Designing a nanobody against a BolA-like protein

A histidine sits in a short loop of the target, a eukaryotic BolA-like protein, between a helical surface and a strand. Together these form the site addressed here by a nanobody of 118 residues. All structures and binding effects that follow are predicted by computation, and none is an experimental observation.

Target sequence: MAVSKEQVESVLKEKLQPTNLVVEDTSGGCGASFDVKIASPLFAGKRVLERHRMVNSALTEELKSIHALTIKPVTPEQWVE

Starting nanobody sequence: EVQLVESGGGLVQAGGSLRLSCAASGSDEDFSQSRWYRQAPGKQRELVASIFLGGVAYYVDSVKGRFTISRDNAENTLYLQMNSLKPEDTAVYYCWDRSIEDPDKEYWGQGTQVTVSS

This is the structural model for those sequences.
Amino acid sequence: MAVSKEQVESVLKEKLQPTNLVVEDTSGGCGASFDVKIASPLFAGKRVLERHRMVNSALTEELKSIHALTIKPVTPEQWVE
Amino acid sequence: EVQLVESGGGLVQAGGSLRLSCAASGSDEDFSQSRWYRQAPGKQRELVASIFLGGVAYYVDSVKGRFTISRDNAENTLYLQMNSLKPEDTAVYYCWDRSIEDPDKEYWGQGTQVTVSS
């Protein structure tokens, strides 16, 4: 089952309560590869590794169908447009 | 800087098994995703398997059920267990890791030859 950009966005919004979120399908719309830039207050006080674990945990079901994922997990104060 | 070194390749009869290892050294860096690729003579390098930080794995159809990717985070070593090998699996196998600290940084091993005789 292919995973849409909108599904990735929806799951991350629900589970990580981001203040900013950008999801791009980098596989030409096939749902196999995504870049995720996410700002969440839940990342405050967390090291980069733990932030990556939080995002991966949120997307456990979706990752079964995703081949590649790039994540930039920041706090709202770190967000740069 | 990170160096990836593959080992475990060799010559094996069809139906046999091999376990490939990829040790990361040089710095104590964490990786967001790890992969095995392979390249047969005259062909393009292709993805074989990938594993995400949380342990979720993806396999291409041709190896699903026969190969298992895993990672020992304590030893910073990536593995590929290859069972029920076929001559079609003959290739140079490469490990690949992506840096957590800089997602534009990718590291490649030098490759290890796997040859499956009929």
């Amino acid at each position: 089952m292919a995973v849409s950009k909108e599904q990735v966005e929806s799951v991350l919004k629900e589970k990580l309560q981001p203040t900013n979120l950008v999801v791009e399908d980098t596989s030409g719309g096939c749902g196999a590869s995504f870049d995720v830039k996410i700002a969440s207050p839940l990342f405050a006080g967390k090291r980069v590794l733990e932030r990556h674990r939080m995002v991966n945990s949120a997307l456990t079901e979706e990752l079964k169908s995703i081949h590649a994922l790039t994540i930039k997990p920041v706090t709202p104060e770190q967000w740069v447009e | 800087e990170v160096q990836l070194v593959e080992s475990g390749g060799g010559l094996v009869q069809a139906g046999g098994s091999l376990r490939l290892s990829c040790a990361a050294s040089g710095s104590d860096e964490d990786f967001s995703q790890s992969r095995w690729y392979r390249q047969a003579p005259g062909k393009q390098r292709e993805l074989v398997a990938s594993i995400f930080l949380g342990g979720v794995a993806y396999y291409v159809d041709s190896v699903k059920g026969r190969f298992t990717i895993s990672r020992d985070n304590a030893e910073n070593t990536l593995y590929l267990q290859m069972n029920s090998l076929k001559p079609e699996d003959t290739a140079v196998y490469y490990c690949w890791d992506r840096s957590i600290e800089d997602p534009d940084k990718e590291y490649w091993g030098q490759g290890t030859q796997v040859t499956v005789s009929s």

Numbering runs sequentially along each chain, without an antibody numbering scheme. In the starting model, the nanobody's CDR1 and CDR2 both reach that histidine, H67. CDR2 also lies across the target's helical surface, while CDR3 extends from target V48 to the strand bearing T70 and K72. Each trial makes one edit to the template, meaning the best design so far.

The first trial changes L to K at position 53, in CDR2. Predicted affinity falls sharply, and the template is kept. The leucine rests against target L49, H52 and R53, whereas the lysine variant cannot be placed reliably on the target. A positive charge probably suits neither the hydrophobic L49 nor the like-charged R53.

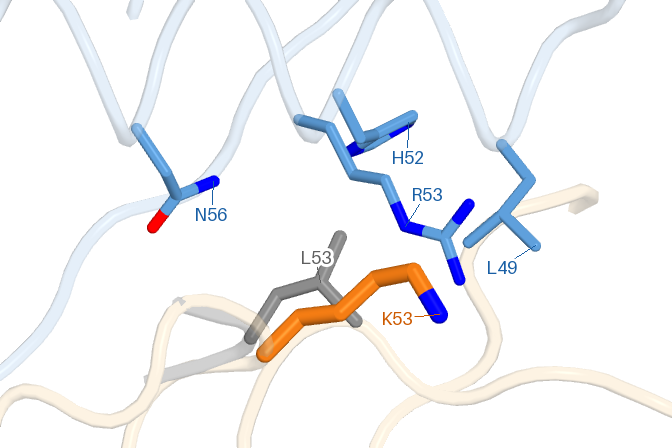
L to K at position 53, overlaid on the template's pose near target L49, H52, R53 and N56, with the old side chain gray, the new one orange and target residues blue. Only one of the repeated predictions is pictured each time, with dashes for its possible hydrogen bonds; a bond that most other predictions lack is treated as absent in the text.

The second trial changes G to L at the neighboring position 54. This variant is predicted to be much the stronger binder and becomes the template. Glycine makes no consistent contact, while leucine lies against N56 and S57 on a target helix. Although both are polar, the added side chain plausibly helps by covering surface that was left open.

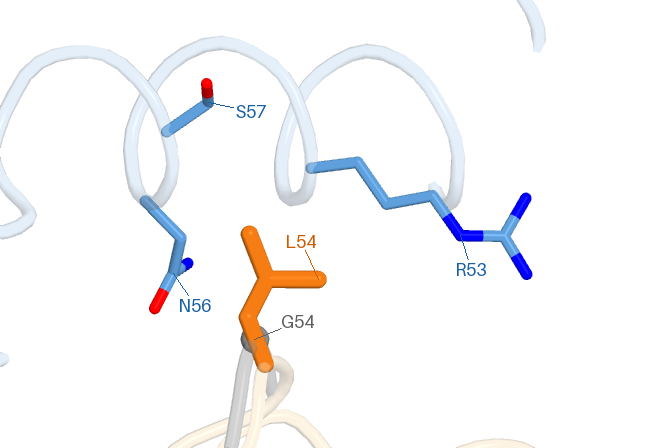
G to L at position 54, with target R53, N56 and S57.

With L to Y at position 54, predicted binding is greatly diminished, so leucine stays. The fit against target N56 and S57 gives way to a complex with no dependable arrangement. A long, rigid ring may be too much for the space beside the helix.

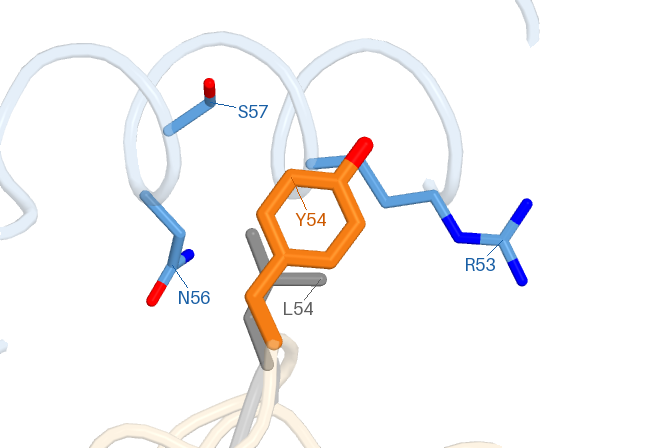
L to Y at position 54, with target R53, N56 and S57.

The next trial, R to Y at position 35 in CDR1, is predicted to be detrimental and is dropped. Arginine only grazes target A68, and tyrosine only grazes H67 and A68. Nanobody Q33 even gains a hydrogen bond to the backbone of target L69, so the contacts do not explain the loss.

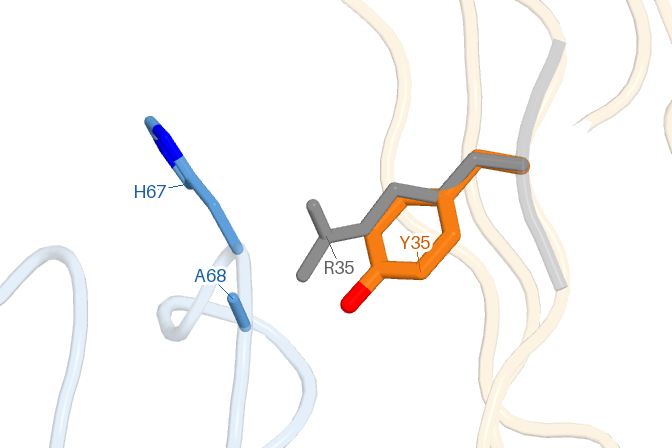
R to Y at position 35, with target H67 and A68.

Taken on its own, L to M at position 54 disfavors binding in the model, and leucine is retained. Methionine still meets target N56 but loses S57. Alongside the glycine and tyrosine results, this suggests that shape matters here, with a compact, branched side chain fitting the helix best.

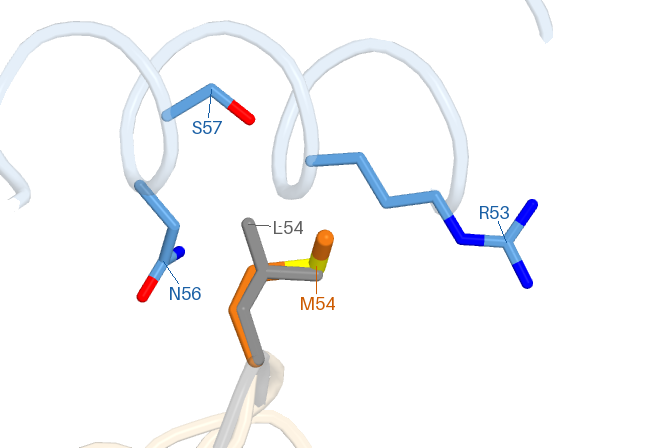
L to M at position 54, with target R53, N56 and S57.

For V to T at position 56, in CDR2, predicted affinity stays about the same, as does the template. Both residues sit against target L63 and K64. Threonine has nearly the shape of valine, and its hydroxyl is apparently tolerated without adding anything.

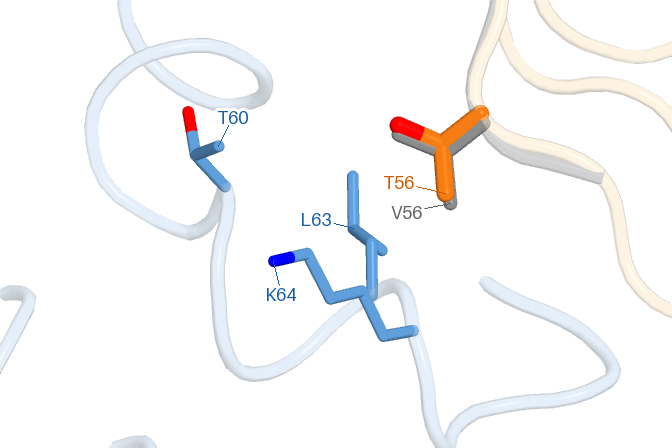
V to T at position 56, with target T60, L63 and K64.

Changing D to A at position 30, in CDR1, gives a variant predicted to be neither appreciably stronger nor weaker, and it is not adopted. Alanine keeps the contact with target L49. A leucine offers a carboxylate no partner, which may be why the charge is dispensable.

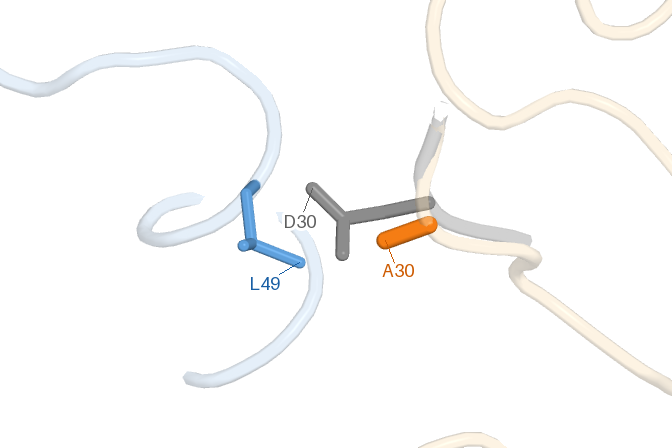
D to A at position 30, with target L49.

In the presence of I to T at position 100, in CDR3, computed binding is diminished, and isoleucine remains. Threonine touches the same target residues, V48, L49 and H52, and its backbone gains a hydrogen bond to H52. That bond seemingly cannot compensate for a smaller, more polar side chain on a largely hydrophobic patch.

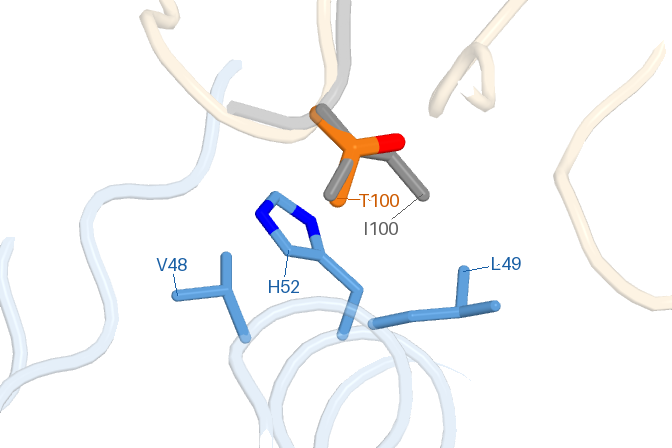
I to T at position 100, with target V48, L49 and H52.

The edit Y to N at position 58, in CDR2, is predicted to be beneficial and is carried forward. In the template, tyrosine simply leans on target H67. Asparagine hydrogen-bonds to H67 and to the backbone of K64 while fitting against S65, I66 and H67, and nanobody R35 settles against target A68. A short amide, able to both donate and accept hydrogen bonds, seems well matched to the loop's exposed polar groups.

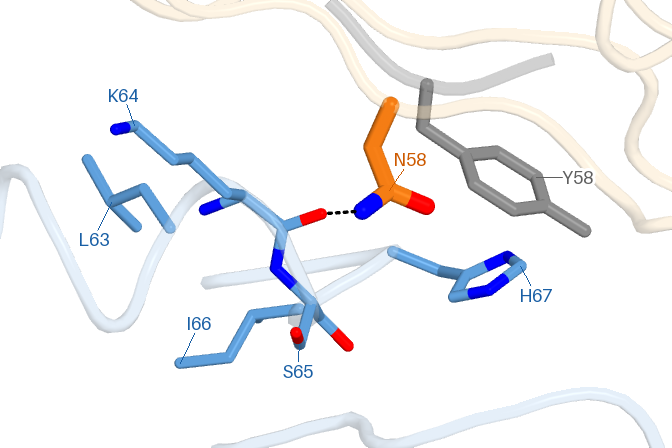
Y to N at position 58, with target L63 through H67.

By itself, A to E at position 57, also in CDR2, is predicted to be roughly neutral for binding and is left out. Either residue only brushes target K64. Glutamate could in principle pair with that lysine, but no salt bridge appears.

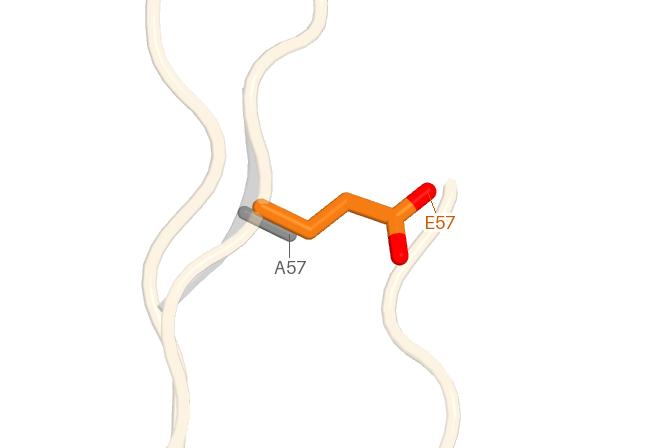
A to E at position 57, with no target residue near enough to be drawn.

With Q to L at position 33, in CDR1, predicted affinity drops steeply, and the edit is discarded. Glutamine hydrogen-bonds to the target backbone at H67 and L69, which a leucine side chain cannot do. Leucine and nanobody F52 instead touch target A68, while nanobody R35 loses A68 and P103 loses target K72. The glutamine's bonds probably hold the nanobody in register along the strand.

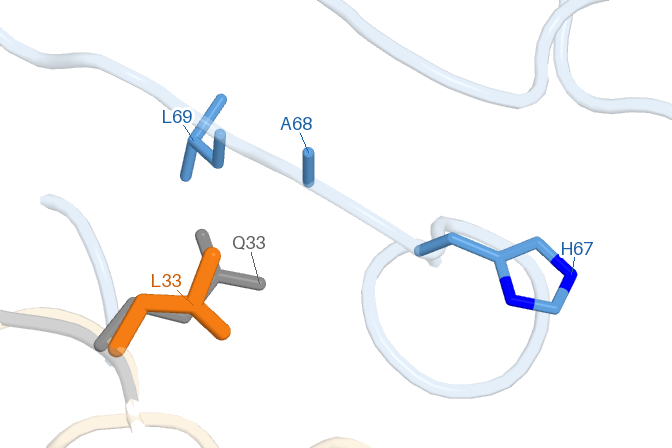
Q to L at position 33, with target H67, A68 and L69.

The variant with F to Y at position 52, in CDR2, is modelled as the stronger binder and becomes the template. Phenylalanine nestles among target L63, I66 and L69. Tyrosine stays against L63 and L69 and hydrogen-bonds to the backbone of I66, so its hydroxyl seems to add a polar anchor to a hydrophobic fit. A salt bridge also appears between nanobody D104 and target K72 and may contribute.

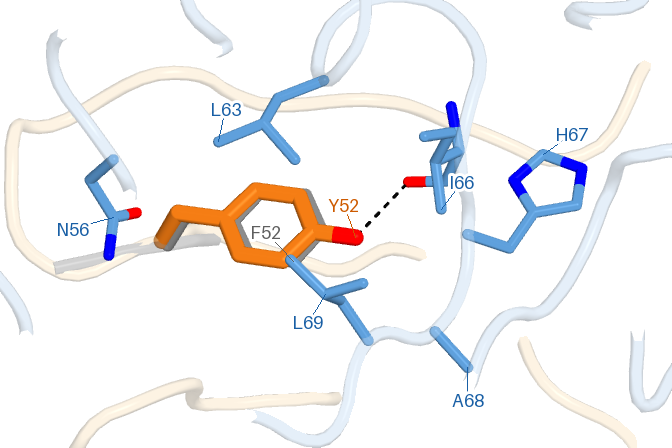
F to Y at position 52, with target N56, L63 and I66 through L69.

With R to G at position 35, computed binding is essentially unaffected, and the template keeps arginine. Its contact with target A68 disappears, but nanobody Q33 takes up A68, N58 meets target K64, and R98 hydrogen-bonds to target T70. The arginine thus seems dispensable, and the earlier penalty for tyrosine may reflect the ring's bulk.

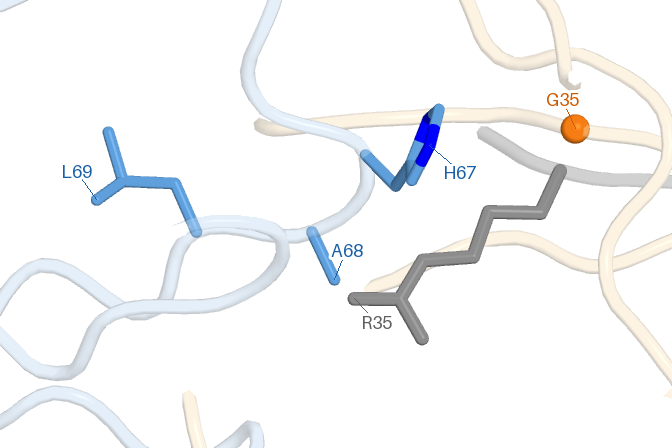
R to G at position 35, with target H67, A68 and L69.

Changing N to Y at position 58 restores the starting residue. The prediction is strongly detrimental, and asparagine is kept. In this template, asparagine hydrogen-bonds to the target backbone at L63 and I66 as well as to H67. Tyrosine preserves the bond and contact with H67 but loses the backbone links, a likely cost that a new bond from nanobody Y52 to the backbone of target A68 does not offset.

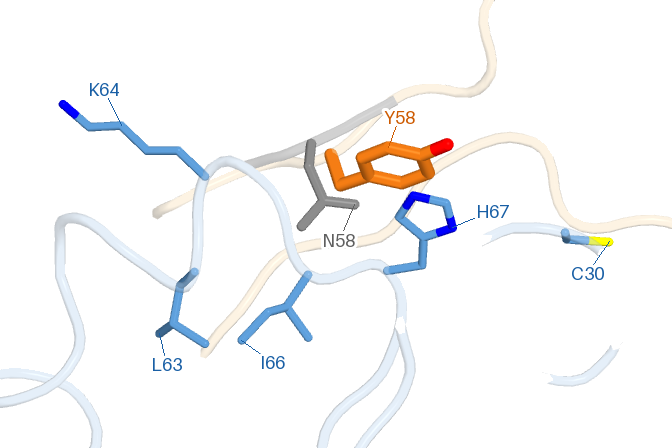
N to Y at position 58, with target C30, L63, K64, I66 and H67.

Taken alone, Y to I at position 52 is predicted to disfavor binding heavily, so tyrosine stays. Without the ring against target L63 and L69 or the bond to I66, the model finds no convincing way to seat the nanobody. Since phenylalanine is accommodated here, the inference is that hydrophobicity is insufficient without a ring's reach and flat shape.

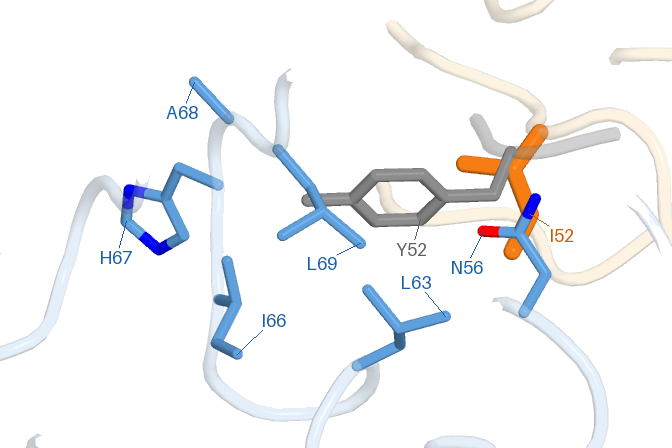
Y to I at position 52, with target N56, L63 and I66 through L69.

For Y to S at position 52, predicted affinity goes far down, and the template is unchanged. Serine only skims target N56 and L63, losing both L69 and the bond to I66. Its hydroxyl presumably sits too close to the nanobody backbone to substitute for that of tyrosine, and the ring's space goes unfilled.

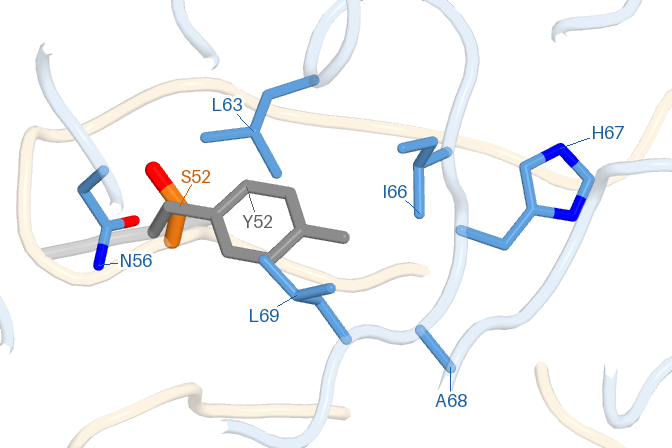
Y to S at position 52, with target N56, L63 and I66 through L69.

The best design overall combines G to L at position 54, Y to N at position 58 and F to Y at position 52, all in CDR2. It is predicted to bind far better than the starting nanobody, with a confidently modelled interface.

Final nanobody sequence: EVQLVESGGGLVQAGGSLRLSCAASGSDEDFSQSRWYRQAPGKQRELVASIYLLGVANYVDSVKGRFTISRDNAENTLYLQMNSLKPEDTAVYYCWDRSIEDPDKEYWGQGTQVTVSS

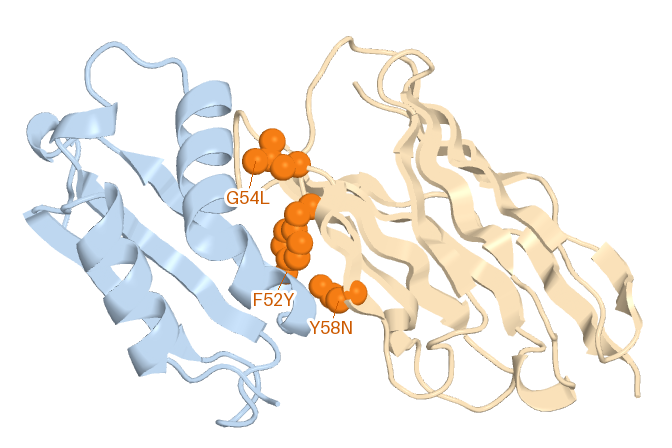
The whole final complex, with the target pale blue, the nanobody pale orange and the side chains that differ from the start as orange spheres.

For this target, the predictions favor hydrophobic side chains on the helical surface and hydrogen bonds along the adjoining loop and strand. On the helical side, they favor leucine at nanobody position 53 against target L49, H52 and R53, leucine at 54 against N56 and S57, and isoleucine at 100 against V48, L49 and H52. Position 52 calls for an aromatic ring against target L63 and L69, preferably tyrosine, which also bonds to the backbone of I66. Around target H67, amides that reach the backbone are favored, namely glutamine at nanobody position 33 and asparagine at 58.

Nanobody positions 30, 56 and 57 tolerate the substitutions tried, and position 35 tolerates glycine. The predictions argue against a positive charge at 53, tyrosine at 35, 54 or 58, glycine or methionine at 54, a smaller polar residue at 100, and the loss of either the amide at 33 or the ring at 52.